# Mutating a nanobody against a bacterial DUF4365 domain-containing protein

The target, a bacterial DUF4365 domain-containing protein: MFDYGIDGEVEFRDNSGQPSGRKIYVQLKSGNSYLRTRRSDGREIFDVKHERHLEYWLSQPVDVFLVIRQTDERTGEQTIRWMNVTSYLKNRSDKQSRQIVFDGEPLTMKAVWTLRDDYFPRRSSS

The starting nanobody, numbered sequentially along its chain: QVQLQESGGGLVQAGGSLRLSCAASGRTSGIYMMAWFRQTPGKEREFVAAIDLSSGKTLYADSVKGRLTISRGNAKNTVSLQMNVLKPDDTAVYYCAALKLDSVISLDYWGQGTQVTVSS

Predicted complex (target, then binder):
């Protein structure tokens, strides 16, 4: 898979079950080598090779989520976490750092549904 | 393309039990989580329960903990929802959903729904 760009998209369905046109983009990294533990603070770090990659994500018309799939080699158990990297990059103080502090949460059906609520104004506001 | 088919809905008296099932078919490789949602008329669809198909780890909405149990079924990519001590407030259309992660992420597969009606 390409290291630059977008691997896919998620389009949310509206309350009637129809495609809504509201979506996110995703970049998927499968493997155990994409995150390292930074010794100074114990944080998980995703290293980006080139600053242009960050600029590319920020240039997208919708938010980009970084999805990391790790597999425990002893048990075969998978851990899949995701993070809104667009929001992270916009809110961080060091705009030129190529280190992303990965604070991803488990990618679950509840998490996806909760995110969907952020992309739809609540109709019950009437 | 994934098709999800729910079954097991129906009419049941308050305090009773019901077991829903959902089976995925079609291009099912990469499905790693299946879930149940429910919707009553005039309300938004709400999360009920989810299960990781490989580990068996489960997640529940607070409103259903202790009464509803999600489990993997006997067949691959099949889940069930055991519903105990049912209340009229559990009346809803129950939808099965799936998360699929492969070389192209697809996070939005839904069944047609099965009606559960709990009478007082």
């Amino acid at each position: 898979m390409f290291d630059y760009g977008i691997d896919g998209e998620v389009e949310f369905r509206d309350n009637s079950g129809q495609p809504s046109g509201r979506k996110i983009y995703v970049q998927l990294k499968s493997g155990n080598s994409y995150l390292r533990t930074r010794r100074s603070d114990g944080r998980e770090i995703f290293d980006v090779k080139h600053e242009r990659h960050l600029e590319y994500w920020l240039s997208q018309p919708v938010d980009v989520f970084l999805v990391i799939r790790q597999t425990d080699e002893r048990t075969g158990e998978q851990t899949i976490r995701w993070m809104n990297v667009t929001s992270y990059l916009k809110n961080r103080s060091d705009k030129q750092s190529r280190q992303i502090v990965f604070d991803g949460e488990p990618l679950t059906m509840k998490a996806v549904w909760t995110l969907r609520d952020d992309y739809f104004p609540r109709r019950s506001s009437s | 393309q994934v098709q999800l088919q729910e079954s097991g809905g129906g009419l049941v008296q308050a305090g009773g039990s019901l077991r829903l099932s959902c089976a995925a078919s079609g291009r099912t490789s990469g499905i790693y989580m299946m879930a149940w949602f429910r919707q009553t008329p005039g309300k938004e669809r709400e999360f009920v329960a989810a299960i990781d198909l490989s580990s068996g780890k489960t997640l529940y909405a607070d409103s259903v903990k202790g009464r509803l149990t999600i489990s993997r079924g006997n067949a691959k990519n099949t889940v069930s929802l055991q519903m105990n001590v049912l209340k009229p407030d559990d009346t809803a259309v129950y939808y099965c959903a799936a998360l699929k992660l492969d070389s192209v992420i697809s996070l939005d597969y839904w069944g047609q729904g099965t009606q559960v009606t709990v009478s007082s």

Every structure here, and every gain or loss in binding, is computed rather than measured.

## M33F, L59M and L107G

The nanobody's M33 (CDR1) rests on target T108 and M109, L59 (CDR2) on target K110, and L107 (CDR3) on target V10. Does predicted binding go up, go down or stay flat with M33F, L59M and L107G?

Down, by a lot, so the starting design stays. The model cannot place this candidate reliably, which leaves the cause open.

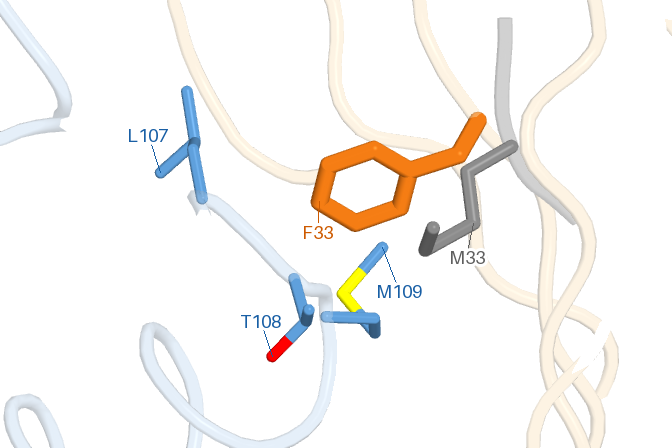
M33F beside target L107, T108 and M109, with the old side chain gray, the new one orange and the target's residues blue. Only one of the repeated predictions is pictured each time, with dashes for its possible hydrogen bonds; the text counts only contacts that most of the models share.

## I105S and D108L

In CDR3, I105 lies against target V26 and L28, while D108 grazes target E11 and R13. True or false: with I105S and D108L, the nanobody is predicted to bind less tightly.

False; it is predicted to bind more tightly and becomes the best design so far. S105 makes a backbone hydrogen bond with target D7, and L108 meets target V10 and M109. A smaller residue may let the loop approach the target's strand, and leucine plausibly suits that greasy patch better than aspartate.

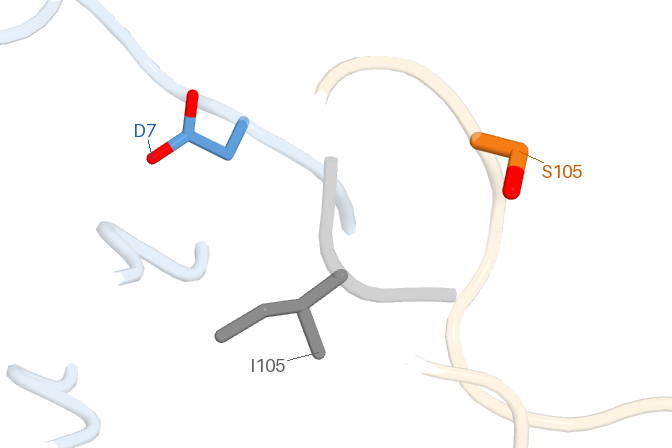
I105S near target D7, with the old binder laid onto the new pose.

## M34S and L108R

M34 in CDR1 only brushes target M109, while L108 covers target V10 and M109. True or false: M34S and L108R make a weaker binder in the model.

True, much weaker, and both are dropped. No dependable complex emerges. Arginine may fit poorly against hydrophobic residues, or losing methionine may disturb the nanobody's core.

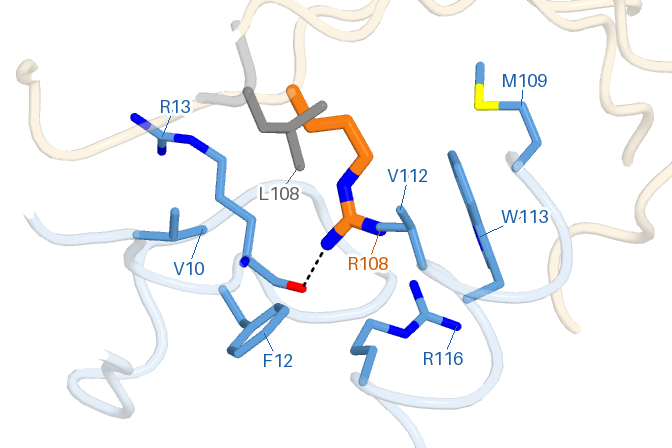
L108R among target residues including V10, R13, M109 and R116.

## M33E and L101W

M33 sits on target T108 and M109, and CDR3's L101 on target L28, V67 and I80. Are M33E and L101W expected to enhance affinity or reduce it?

They are expected to enhance it, and both carry forward. E33 keeps the old contacts and adds a hydrogen bond to the backbone of target M109. W101 spreads further, reaching target K29, S30 and R69. Either the anchored carboxylate or the broad ring could account for the gain.

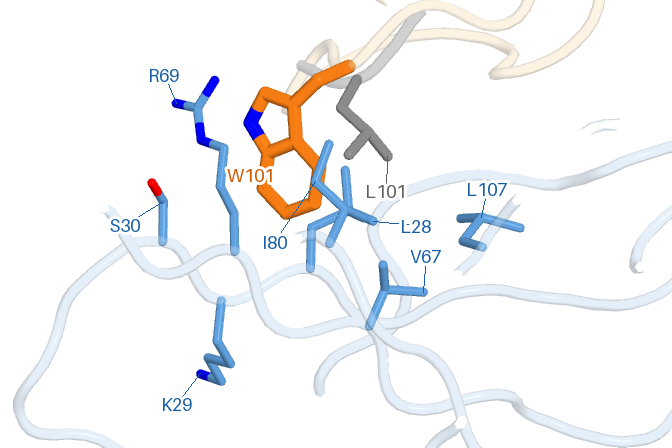
L101W with target residues including L28, S30, V67, R69 and I80.

## Y32E and S103K

Y32 in CDR1 leans on target I80 and hydrogen-bonds to the backbone of target L107. S103 in CDR3 skims target D7 and L28. Which way does predicted affinity move with Y32E and S103K?

Sharply downward, so neither is kept. E32 still meets target I80 and forms a salt bridge with target R69, but the hydrogen bond disappears, and K103 gains nothing. The charge pair may be a poor trade for tyrosine's ring and hydroxyl.

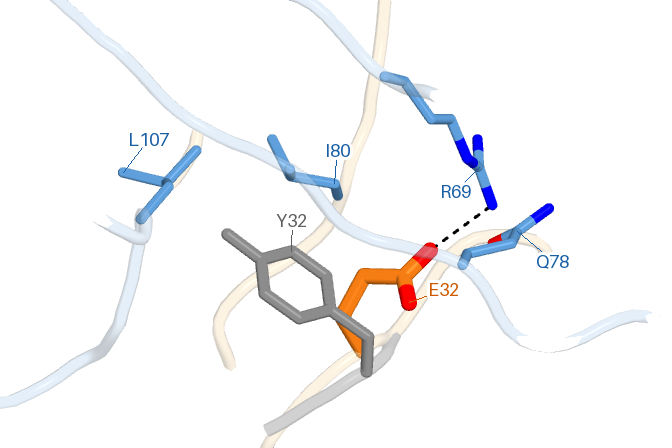
Y32E near target R69, Q78, I80 and L107.

## L99V and S106E

CDR3's L99 nestles against target T108, M109 and V112, while S106 hardly reaches target E9. After L99V and S106E, does the modelled nanobody attach better than before?

No, far less well, and the candidate is discarded. Its position on the target is uncertain. Valine may be too short here, or the new glutamate may repel target E9.

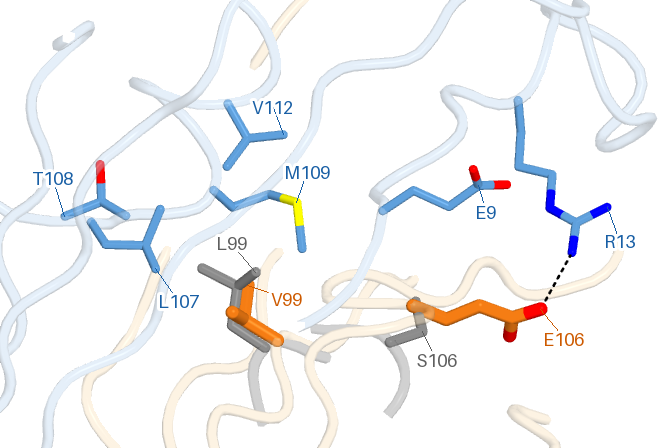
L99V and S106E with target residues including E9, T108, M109 and V112.

## Y32F, E33M and W101M

Y32 and E33 hydrogen-bond to the target backbone at L107 and M109, and W101 covers the patch around target L28, R69 and I80. Up, down or flat: where does predicted binding go with Y32F, E33M and W101M?

Far down, and nothing carries forward. F32 and M33 still pack, but neither side chain can make the old hydrogen bond. M101 touches target V26, L28 and V67 while giving up R69 and I80. Any of these losses could contribute.

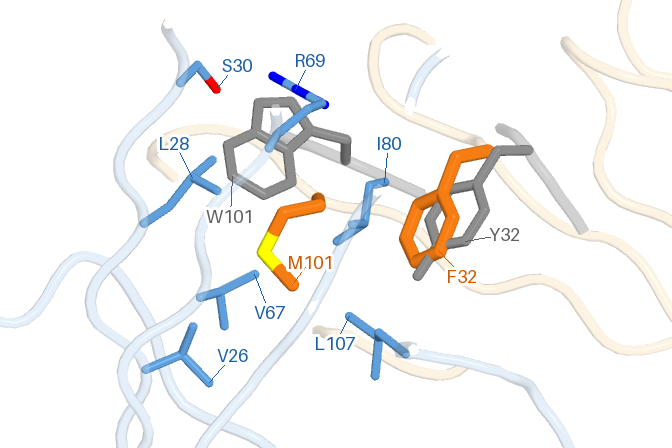
W101M and Y32F with target residues including L28, V67, I80 and L107.

## S103A, S105G and L108N

S103 and S105 now lie just within reach of target D7, and L108 rests on target V10 and M109. True or false: S103A, S105G and L108N loosen predicted binding.

False; they tighten it, giving a new best design so far. A103 remains peripheral, but G105 pairs backbone to backbone with target E9. N108 keeps target V10 and hydrogen-bonds to the backbone of target E11. CDR3 seems to fit the target's strand better. Elsewhere, the nanobody's K57 gains a salt bridge with target E77.

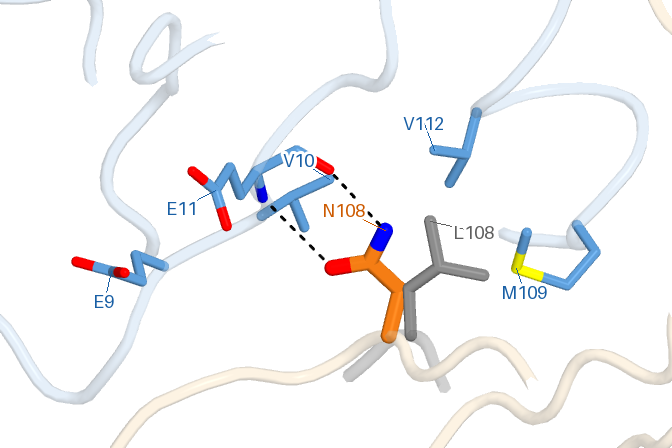
L108N beside target E9, V10, E11, M109 and V112.

## Y32H and S106A

Y32 still bridges target I80 and the backbone of target L107, and S106 grazes target E9. True or false: Y32H and S106A are predicted to make a weaker binder.

True, and both are set aside. H32 keeps the packing and the hydrogen bond, and A106 sits much as serine did. The contacts do not explain this drop.

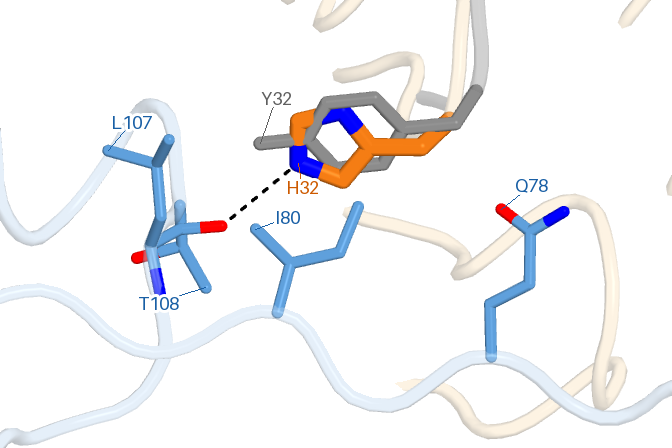
Y32H near target Q78, I80, L107 and T108.

## V104I and G105V

In CDR3, V104 brushes target D7, and G105 pairs with the backbone of target E9. Should we expect V104I and G105V to enhance or reduce affinity?

The expectation is reduced affinity, so neither stays. I104 remains marginal, and V105 loses the backbone bond. A branched side chain probably hinders close approach to the strand, consistent with the earlier gains when this position shrank.

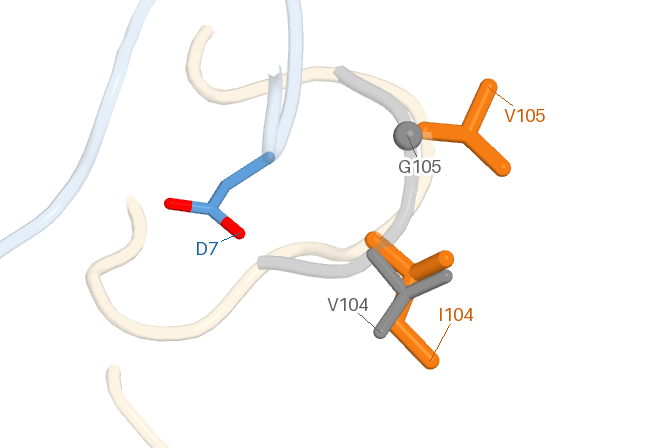
G105V and V104I near target D7.

## Y32F and L107G

The nanobody's L107 packs against target G8, V10 and V26 and pairs with the backbone of target E9. Y32 holds its hydrogen bond to the target's own L107. In which direction do Y32F and L107G move computed affinity?

Steeply downward, and both are dropped. F32 lacks the hydrogen bond, and G107 makes no lasting contact. The nanobody's G105 also lets go of target E9, suggesting that the leucine steadies its neighbours along the strand.

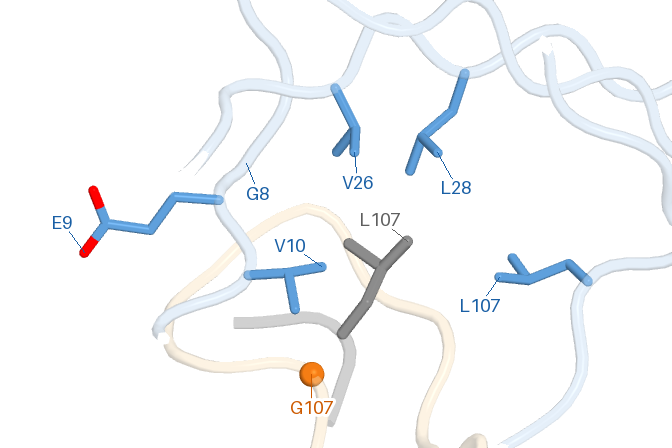
The nanobody's L107G with target residues including G8, E9, V10 and V26.

## E33M, W101M and G105I

E33 and G105 hydrogen-bond to the target backbone at M109 and E9, while W101 lies on target S30, R69 and I80. Is the nanobody predicted to attach better after E33M, W101M and G105I?

No, much less well, so the best design so far stands. The model finds no convincing arrangement. The candidate undoes earlier changes at all three positions, so no single mutation can be blamed.

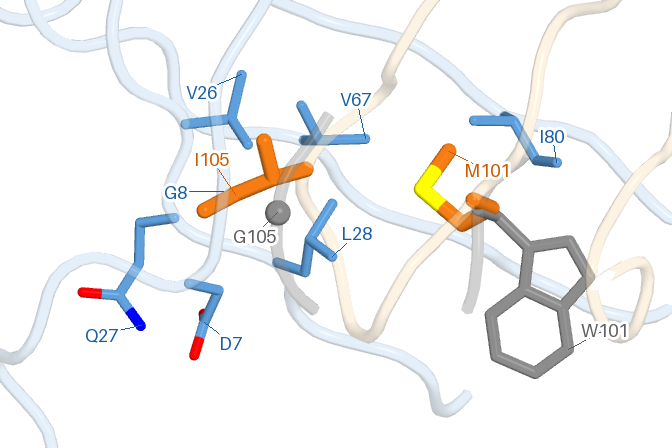
W101M and G105I near target residues including D7, V26, L28 and I80, with the variant laid onto the earlier design's pose.

## A97P and L107E

A97, at the base of CDR3, touches target M109, and the nanobody's L107 sits on target G8, V10 and V26. With A97P and L107E, is predicted binding up, down or flat?

Down heavily, and neither is kept. P97 still meets target M109, but E107 finds no stable partner, the nanobody shifts, and its N108 leaves the strand. A charge likely suits this hydrophobic spot poorly, though proline could also distort the loop.

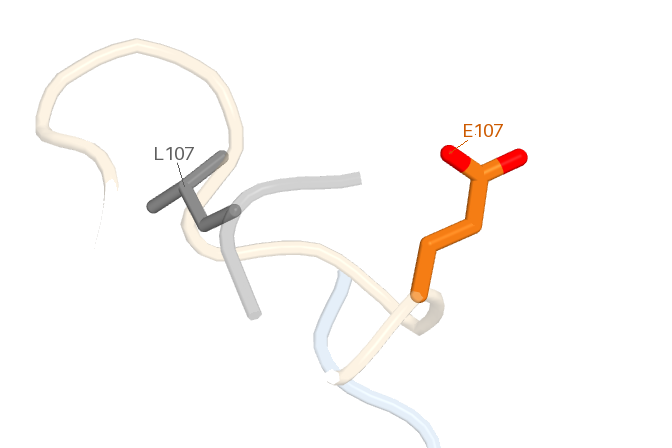
The nanobody's L107E, with the old binder laid onto the new pose and no target residue close enough to draw.

## Y32M, S54K and N108H

Y32 engages target I80 and L107, S54 in CDR2 has no regular partner, and N108 holds target V10 and E11. True or false: Y32M, S54K and N108H give looser predicted binding.

True, far looser, and the candidate is dropped. M32 keeps only target I80, K54 skims target G76 and Q78, and H108 meets target M109 instead of the strand. CDR3's backbone bonds to target E9 vanish too, perhaps because histidine cannot reproduce asparagine's fit.

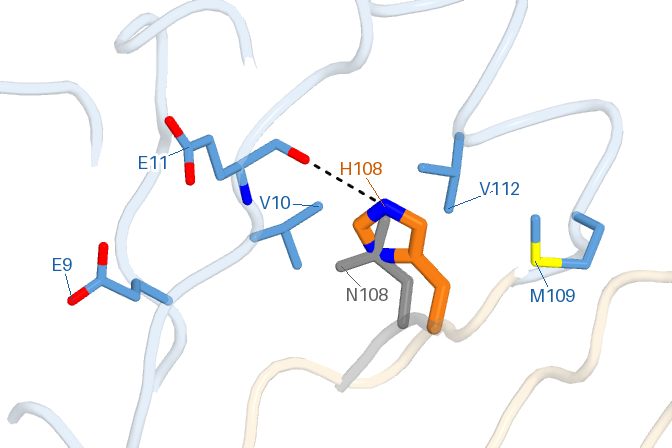
N108H beside target E9, V10, E11, M109 and V112.

## L99W and S106H

L99 now touches target L107, T108 and M109, and S106 lies at the edge of target E9. True or false: L99W and S106H weaken the modelled binder.

True, greatly, so both are discarded. W99 reaches target V10, M109 and V112, and H106 meets target E11. Yet the nanobody's Y32, G105 and L107 lose their hydrogen bonds to the target backbone. The added bulk may wedge the loops away.

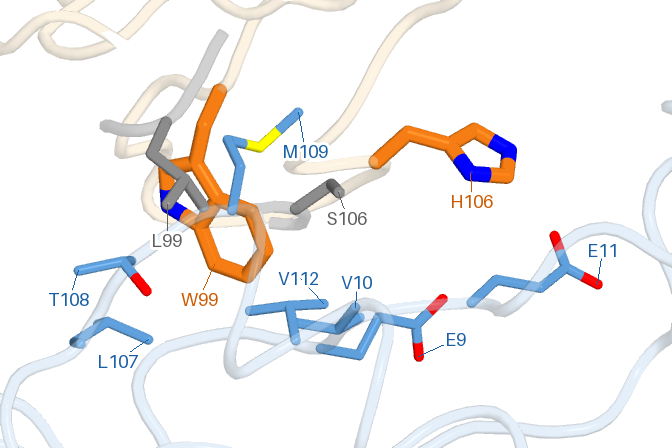
L99W and S106H with target residues including E9, V10, E11, M109 and V112.

## Y32N and W101Y

Y32 spans target I80 and L107, and W101 covers target S30, R69 and I80. Are Y32N and W101Y expected to be affinity-enhancing or affinity-reducing?

They are expected to reduce affinity, and neither carries forward. Y101 adds target L28 and V67 and hydrogen-bonds to the target backbone at K29 and R69, while N32 retains only target I80. The loss at position 32 may outweigh a reasonable fit at 101.

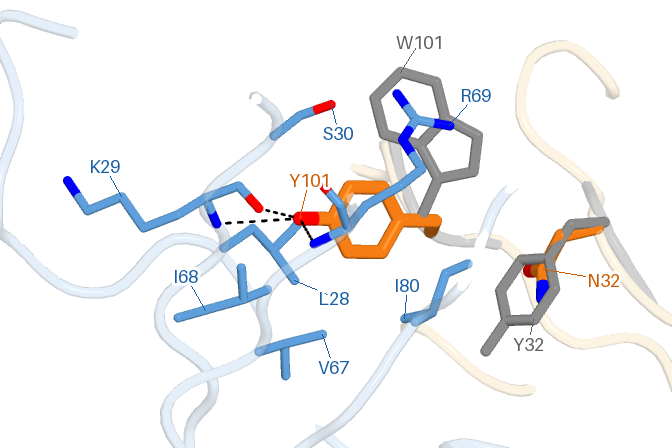
W101Y and Y32N with target residues including L28, K29, R69 and I80.

## Y32V, L59F and A103F

Y32 contacts target I80 and L107, L59 now only grazes target K110, and A103 brushes target D7 and L28. Which way do Y32V, L59F and A103F send predicted affinity?

Far downward, so none is kept. V32 loses the hydrogen bond, and F59 has no consistent contact. F103 settles on target V10, V26 and L28, while the nanobody's L107 loses target V26 and CDR3 unpairs from target E9. The new ring may be competing with that leucine.

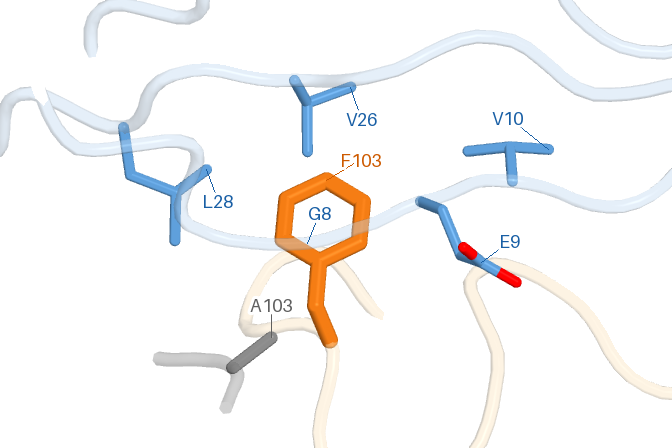
A103F with target G8, E9, V10, V26 and L28.

## What this target wants

The best design overall carries M33E, L101W, S103A, I105G and D108N. It is predicted to bind far better than the start, with a confidently modelled interface.

Its sequence: QVQLQESGGGLVQAGGSLRLSCAASGRTSGIYEMAWFRQTPGKEREFVAAIDLSSGKTLYADSVKGRLTISRGNAKNTVSLQMNVLKPDDTAVYYCAALKWDAVGSLNYWGQGTQVTVSS

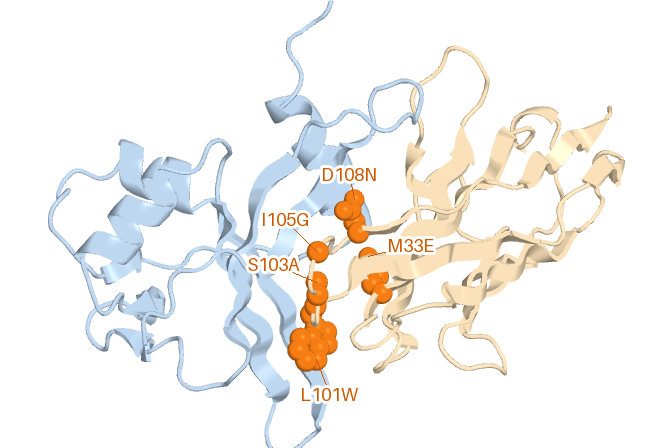
The final complex, with the target pale blue, the binder pale orange and side chains that differ from the start as orange spheres.

Mutations always came in groups, so preferences at single positions are inferences. The predictions favor a CDR3 that hydrogen-bonds along the target's strand at E9 and E11, with glycine at nanobody position 105, leucine at 107 covering target V10 and V26, and asparagine at 108.

They also favor tyrosine at 32 and glutamate at 33, bonding to the target backbone at L107 and M109, and a broad aromatic at 101 over target R69 and I80. The nanobody's medium-sized L99, small A97 and framework aromatics F37 and W110 surround target M109, with the aromatics also meeting target W113.

The predictions argue against replacing the nanobody's Y32, resizing L99, branching at 105, and glycine or glutamate at 107. Large residues at 103 and 106 also look unhelpful, and new packing repeatedly fails to compensate when CDR3 loses its backbone pairing.